Researcher: The target is a peptidase A2 domain-containing protein from Hyphomonadaceae.

Target sequence: MKLTSTIAALLAALTLAPLGAHASVSDNIPFQITESGHMVVTLRLDGREDVDAIVDTGATFPIIDSQSASLIGIAPPASPALIEIIGLGDVRTFPVIEVDRMSVGPVRVNAAQAAYNNKVRFPSTGNVIPASSLPHRTLDFDFERSQLRVYDGAPAHISRSLITRLEIIRIGGLPFIEVSVNGTKGLALIDTGASVSVVNSAFAEGASRARHSVRDIELVGATGNVTPVKVLFSRRFEIGDFEVDRFNVIVSNPEFLDRFGLSDTPVMILGLDILKAFRVQIDRDQDLARFALPDRGRRPGAGVSLRAR

Starting binder: MKKKIVTFTVKGVEFEVEMIFGPDGRIRIALPPPVKPPGLTARELLKRLNQSEPEDPDDDTLLAWQATRLLLAQE

This is the structural model for those sequences.
């Protein structure tokens, strides 16, 4: 007599579809914040050569420097296609190379071409991977643990945290959110490729009322060279439900804003100096950014003092 | 013309930043500032500056700290 009718013993197993069918396993990309304030990951080229790179939310096309390309024997063809690169604070033209099999940590980069950089030396690394080339729904920047987590599910729950949600407005494929400085609204590019935040002149002019002013400073170097810098002094910078105290930010007019018709719009480049204070989750299916702080949180001291309003 | 020496300490390094306030409202800052202890590289100084801001800074101290970070980050 078969009393092992597996119907009773296995009915619970047959009716319980694995939750893995509904959610992807997350992949973790370790990163370091360098002395220059950049977020650096390990990029593996051709499955074998490791180089430093930036995963950059402010970029739309990969960049591989000539030294890194030479490690895998790649150079531009004699008559290369050319590409304009936006998102490194400038607009520049580079030859296109074919680069197959790129990965950052366990994650395959969804790109087969890159701009070949033999022109510009960058402070941290000359290799840039657009965040958009990681093919996952959610990019989850955990600065506290120095992990970029990527997964196809909705943003993971963040326990014991205050969370604000912002609509992502895409301009030129780049992720912008609405922010406010001294009561003036503007658009902030989420830019993990920038070590320092800036605002353009349009933002600074709108935000520079009575007790909030743009200050002109001159940096005088050891050789007597003078570098002019403008700084916006702010007592109120708002990202969703959060207020950033004692926010002072450089005034600069990046050339790429002209390409998007944004030169007269209040724009901020929201860099790592501010972003690293938060857990930041970008949901590309819903076009939402989540910014989270620990509820009993110790705040980072890097020029940012944060509170929920 | 007014001259102010701003001193702040971050992660065991004391920075002494001279600020010159011009009559036209411009501020001149001589960089790099003297530091104590001496002998740290720009890279080592920037690392320290990025780990912490000065404790309870006034506006001039905050500006001096930001200007020093800006110069070291962009070189």
């Amino acid at each position: 007599m078969k009393l092992t009718s597996t119907i009773a013993a296995l009915l619970a197993a047959l009716t319980l579809a694995p939750l893995g069918a509904h959610a992807s396993v997350s992949d973790n990309i370790p990163f370091q914040i360098t002395e220059s304030g950049h977020m650096v990951v390990t990029l593996r080229l051709d499955g074998r050569e490791d180089v430093d790179a930036i995963v950059d939310t402010g970029a739309t096309f990969p960049i591989i420097d000539s030294q890194s390309a030479s490690l895998i024997g790649i150079a531009p063809p004699a008559s290369p296609a050319l590409i304009e690169i936006i998102g490194l604070g400038d607009v520049r033209t580079f030859p296109v190379i074919e680069v197959d099999r790129m990965s950052v940590g366990p994650v395959r980069v969804n790109a087969a071409q890159a701009a070949y950089n033999n022109k510009v030396r960058f402070p941290s690394t000359g290799n840039v991977i657009p965040a958009s080339s990681l093919p996952h729904r959610t990019l989850d920047f955990d600065f506290e643990r120095s992990q970029l987590r990527v997964y196809d599910g909705a943003p993971a729950h963040i326990s014991r945290s205050l969370i604000t949600r912002l609509e992502i407005i895409r301009i030129g494929g780049l992720p912008f959110i609405e922010v406010s400085v001294n009561g003036t609204k503007g658009l902030a590019l989420i830019d993990t490729g920038a070590s320092v935040s800036v605002v353009n002149s349009a933002f600074a002019e709108g935000a520079s009322r009575a007790r909030h002013s743009v200050r002109d400073i001159e940096l005088v170097g050891a050789t007597g060279n003078v570098t002019p810098v403008k700084v916006l002094f702010s007592r109120r910078f708002e990202i969703g439900d959060f207020e950033v105290d004692r926010f002072n930010v450089i005034v600069s007019n990046p050339e790429f804003l002209d390409r998007f018709g944004l030169s007269d719009t209040p724009v901020m480049i929201l860099g790592l100096d501010i972003l690293k204070a938060f857990r930041v989750q970008i949901d590309r299916d819903q076009d939402l950014a989540r910014f989270a702080l620990p509820d009993r949180g110790r705040r980072p001291g890097a020029g940012v003092s944060l509170r929920a309003r | 013309m007014k001259k102010k020496i701003v001193t702040f300490t971050v992660k065991g390094v004391e920075f002494e930043v001279e600020m010159i306030f011009g009559p036209d409202g411009r501020i001149r800052i001589a960089l790099p500032p003297p530091v104590k202890p001496p002998g740290l590289t720009a890279r080592e100084l920037l690392k320290r500056l990025n780990q912490s801001e000065p404790e309870d800074p006034d506006d001039d101290t905050l500006l001096a700290w930001q200007a020093t970070r800006l110069l070291l980050a962009q070189e």

Modeller: The structures and binding changes here are all computed predictions, not measurements.

Researcher: What does R26K do in the binder?

Modeller: Predicted binding is stronger. R26, in the binder's third strand, forms a salt bridge with the target's E218. Lysine keeps that bridge and also rests against the glutamate, so its slimmer tip may fit better while supplying the same charge. This mutant becomes the parent.

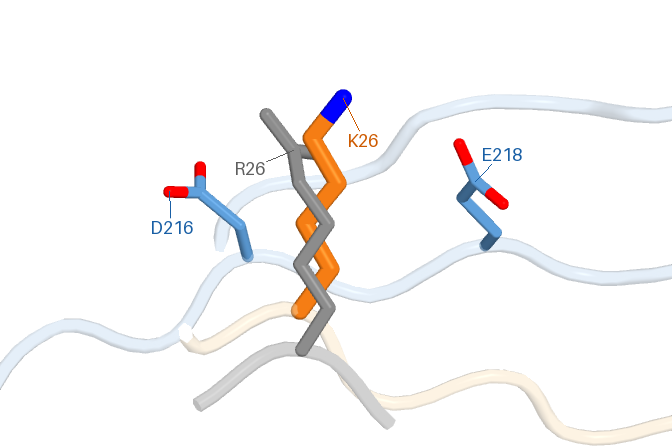
R26K near the target's D216 and E218, with the old side chain gray, the new one orange and target residues blue. Only one of the repeated predictions is pictured each time, with dashes for its possible hydrogen bonds; the text goes by what most predictions agree on, which may be fewer bonds.

Researcher: And E53R, in a binder loop?

Modeller: It strengthens predicted binding. The glutamate hydrogen-bonds to the target's S305, including its backbone, whereas arginine bonds to the backbone of the target's R246. Binder L62 loses contact with target N248, and binder W65 with target G303. Arginine's long reach and hydrogen-bond donors suit a backbone carbonyl, which may outweigh those losses. The parent now carries R26K+E53R.

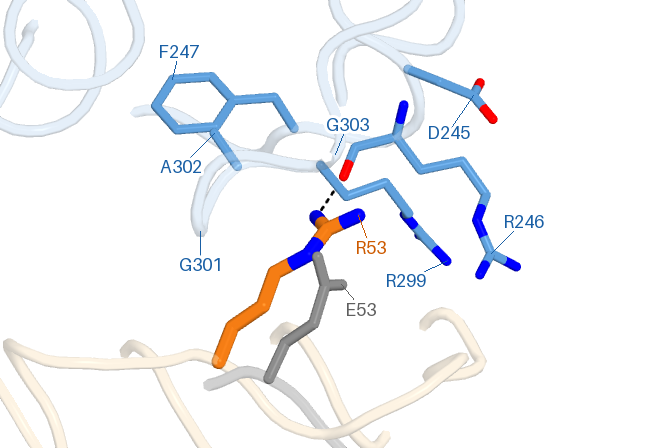
E53R beside target residues including D245, R246 and G303.

Researcher: What about I29R, in the third strand?

Modeller: Predicted binding is far weaker. I29 pairs backbone to backbone with the target's E218 and V220. With arginine, the complex has no reliable predicted arrangement, so there are no new contacts to interpret. A long, charged side chain may be hard to accommodate where the strands meet.

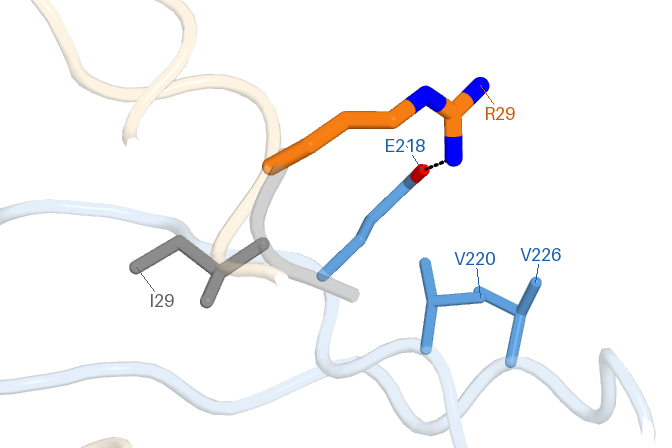
I29R with the target's E218, V220 and V226.

Researcher: How does its neighbour respond to A30V?

Modeller: Predicted binding is essentially unchanged. Alanine only grazes the target's V220, while valine sits against it, and binder Q66 gains a hydrogen bond to target N248. However, binder K26 loses its contact and salt bridge with target E218, and binder K47 leaves target E35. The gains and losses may cancel, and the parent keeps alanine.

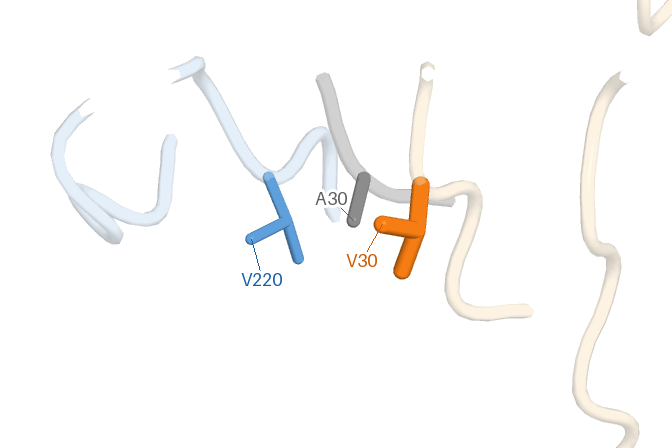
A30V next to the target's V220.

Researcher: Does D56N matter?

Modeller: It makes no real difference to predicted binding. Neither aspartate nor asparagine at this binder loop position holds a steady contact with the target, so the charge seems to contribute little. D56 stays.

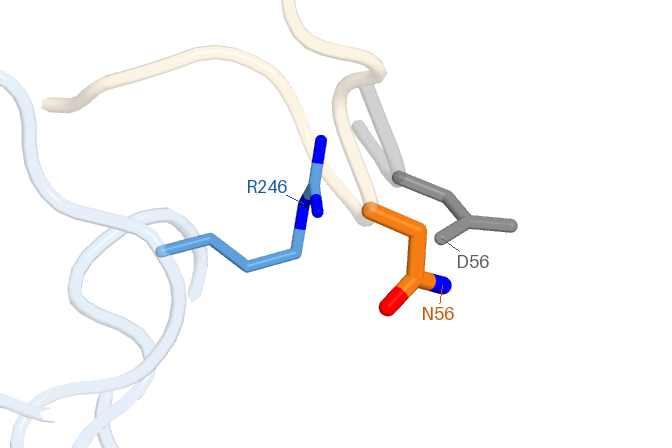
D56N with the target's R246.

Researcher: What happens with L70V, in the binder's second helix?

Modeller: The mutant has weaker predicted binding. Leucine touches both L219 and I250 on the target, but valine reaches only L219. The shorter side chain probably leaves part of this hydrophobic patch uncovered, so leucine is retained.

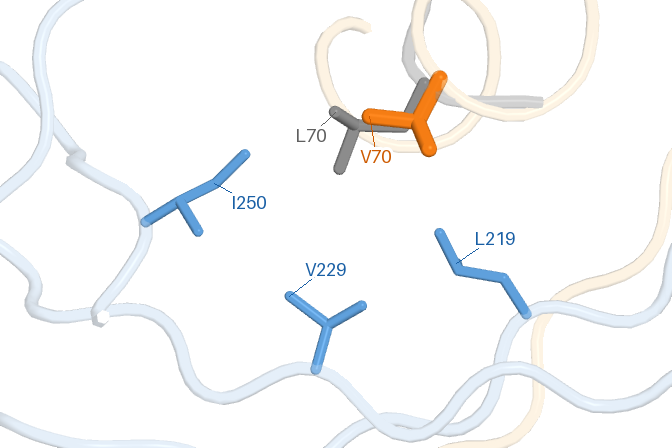
L70V facing the target's L219, V229 and I250.

Researcher: Back in the strand, what about I29V?

Modeller: Predicted binding weakens. Valine preserves both backbone pairings with the target's E218 and V220. The binder even gains contacts, L46 with target S36 and N50 with target S36 and G37, so the contacts don't explain the decline. Isoleucine's extra carbon might help seat the strand.

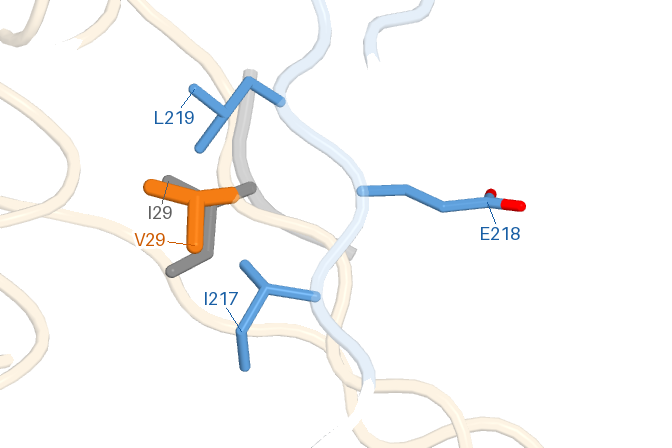
I29V alongside the target's I217, E218 and L219.

Researcher: And I29L, which keeps that carbon?

Modeller: This also gives weaker predicted binding. Leucine keeps the backbone bonds and adds contact with the target's I217. Binder L31 gains contacts with target L219 and A222, and binder L62 with target N248, while binder L71 loses target L219. Taking the three substitutions together, I infer that the position needs isoleucine's particular combination of size and branching near the backbone, which suits a strand. I29 stays.

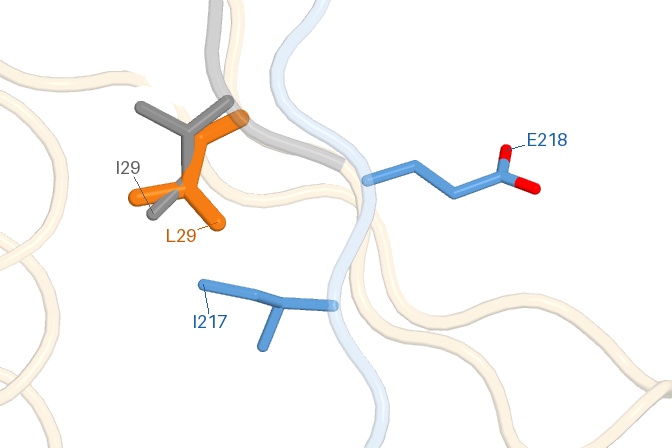
I29L alongside the target's I217 and E218.

Researcher: What does L46K do in the binder's first helix?

Modeller: It weakens predicted binding sharply. Leucine lightly brushes the target's E35. Lysine makes fuller contact, though without a salt bridge, and binder L70 gains target V229. These contacts don't account for the drop. One possibility is that lysine puts a poorly compensated charge in a spot better suited to a hydrophobic side chain. The parent keeps leucine.

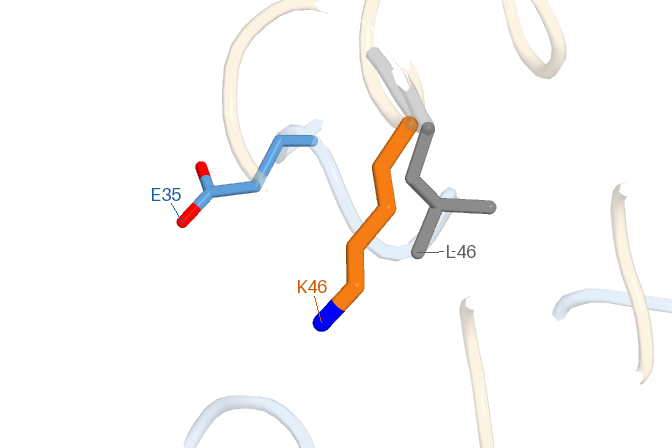
L46K near the target's E35.

Researcher: How does G25R fare, in the third strand?

Modeller: Predicted binding is weaker. Glycine makes only glancing contact with the target's D216. Arginine lies against the target's H212 but brings its positive charge close to the target's R215. Binder I27, I29 and P32 gain contacts with target R215, I217 and A222, respectively. Charge repulsion, or the loss of glycine's backbone freedom, may outweigh those gains, and G25 remains.

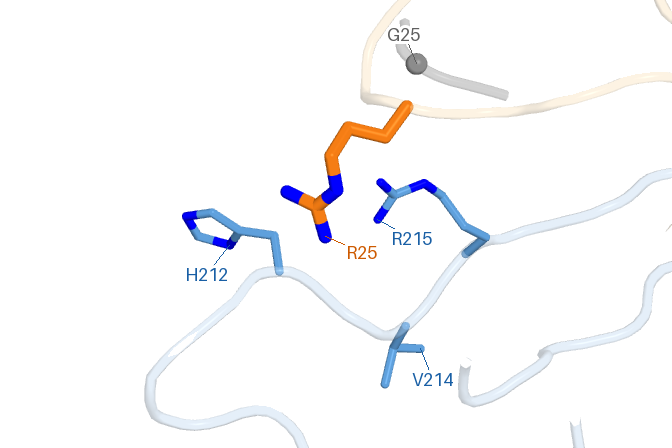
G25R with the target's H212, V214 and R215.

Researcher: What about a larger side chain, with L70Y?

Modeller: Predicted binding stays about level. Tyrosine touches the target's L219 and I250, as leucine does. Binder R53 gains target V304 and S305, binder W65 regains target G303, and binder K47 loses target E35. Alongside the valine result, this suggests that spanning the patch matters, while further bulk adds little. The parent is unchanged.

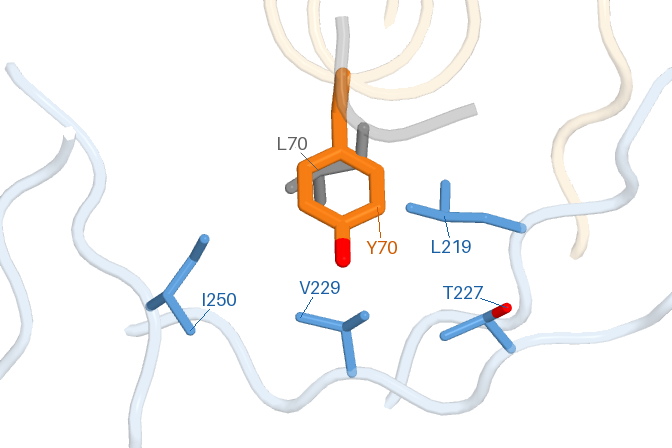
L70Y facing the target's L219, T227, V229 and I250.

Researcher: And L62V, earlier in that helix?

Modeller: Weaker binding is predicted. Leucine lies against the target's R246, whereas valine only skims R246 and N248. It probably lacks the reach for close packing, and it is generally less favorable in a helix. The substitution is not kept.

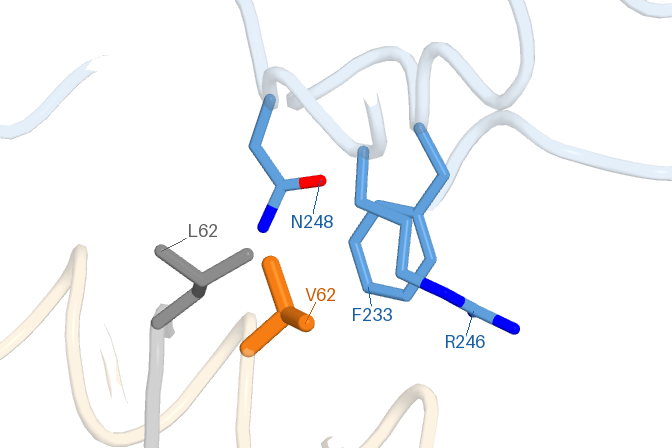
L62V near the target's F233, R246 and N248.

Researcher: What does I27W do to the third strand?

Modeller: Predicted binding falls. Isoleucine makes backbone hydrogen bonds with the target's D216 and E218, and tryptophan retains only the pairing with E218. Binder D24 also ends up near E218, placing two negative charges together. The bulky ring may push this end of the strand out of position, so I27 stays.

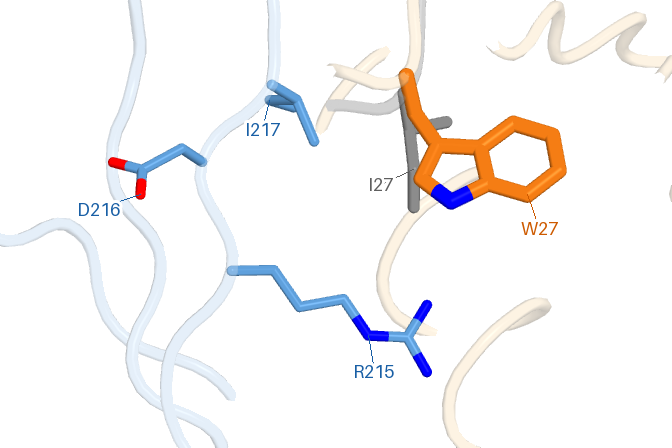
I27W beside the target's R215, D216 and I217.

Researcher: Returning to the loop, what about R53S?

Modeller: Binding is predicted to be weaker. Arginine's hydrogen bond to the backbone of the target's R246 is lost. Serine instead touches the target's G303 and bonds to its backbone, while binder L62 regains target N248. As with the original glutamate, bonding to this other stretch of the target appears to be worth less.

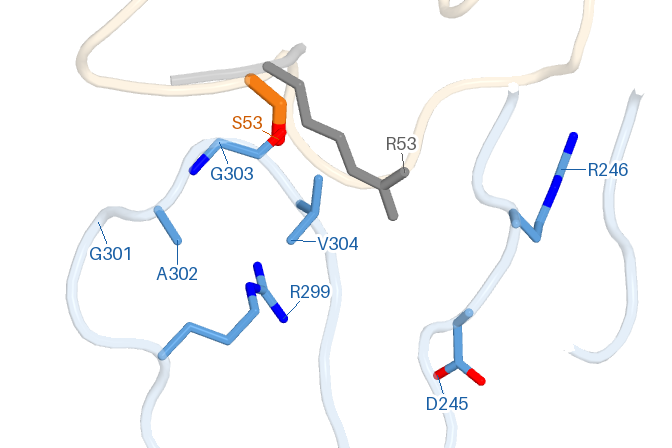
R53S among target residues including R246, G303 and V304.

Researcher: And R53F?

Modeller: That makes predicted binding much weaker. The parent's arginine bonds to the target's R246 backbone, but with phenylalanine the binder cannot be placed with any certainty. The ring cannot donate that hydrogen bond and may be too rigid for the site. Arginine, the best of the four residues tried here, remains.

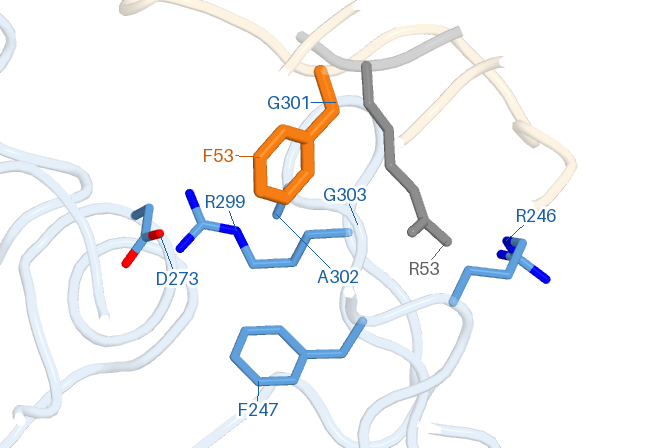
R53F among target residues including R246, F247 and D273.

Researcher: How does L62H compare with the parent?

Modeller: Its predicted binding is weaker. Histidine trades leucine's contact with the target's R246 for contacts with F247 and N248, including a hydrogen bond to the N248 backbone. Binder N50 gains target G37, and binder D59 gains a hydrogen bond involving backbone with target N248. Both valine and histidine give up close packing against R246, which suggests that this contact matters more than the additions. L62 stays.

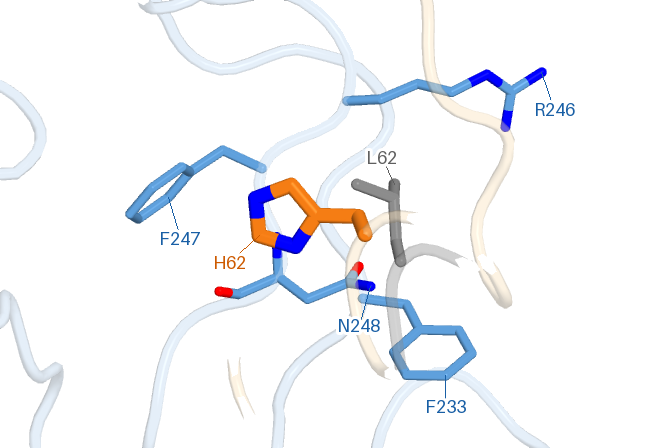
L62H near the target's F233, R246, F247 and N248.

Researcher: What about Q66S, also in the second helix?

Modeller: Predicted binding becomes stronger. In the parent, glutamine only brushes the target's N248 and I250, and serine just brushes N248. Binder L46 gains target S36, while binder L63 loses target F233. The contacts offer no clear explanation, though removing a flexible polar side chain that does little might let the helices settle better. This substitution is carried forward.

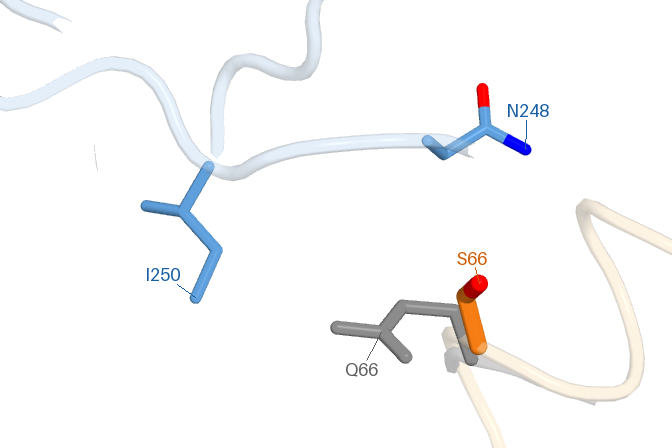
Q66S with the target's N248 and I250.

Researcher: Which design is best overall?

Modeller: It is R26K+E53R+Q66S, with much stronger predicted binding than the starting binder and a confidently modelled interface.

Final binder: MKKKIVTFTVKGVEFEVEMIFGPDGKIRIALPPPVKPPGLTARELLKRLNQSRPEDPDDDTLLAWSATRLLLAQE

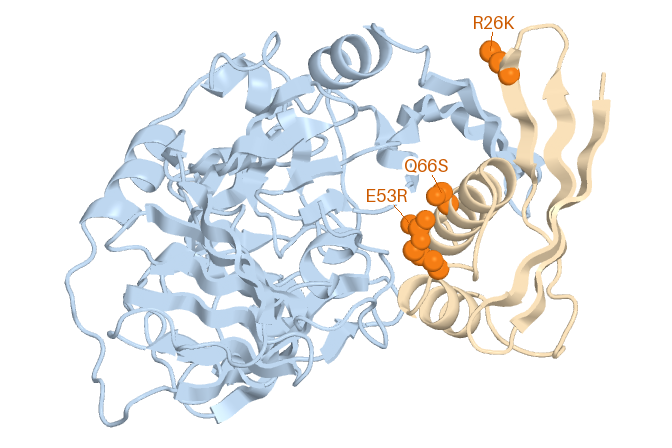
The whole final complex, with the target pale blue, the binder pale orange and the substituted side chains as orange spheres.

Researcher: What does this target want from a binder?

Modeller: The predictions favor a binder strand paired with the target's D216, E218 and V220 through the backbones of binder I27, I29 and L31. Isoleucine is preferred at 27 and 29, and lysine at 26 joins R28 in salt-bridging target E218.

In the binder's second helix, they favor leucine at 62 against target R246, a small serine at 66, and leucine or tyrosine at 70 to span target L219 and I250. In the loop, arginine at 53 reaches the target's R246 backbone. The first helix meets target E35 and S36, with leucine preferred to lysine at 46. Binder R43 and D59 form salt bridges with target E35 and R246, and binder L63 and L71 add hydrophobic contacts, although these positions were not varied.

The predictions argue most strongly against arginine at binder position 29, lysine at 46 and phenylalanine at 53. They also disfavor arginine at 25 near target R215, tryptophan at 27, and shortening the side chains at 62 or 70. Extra contacts alone do not guarantee stronger predicted binding.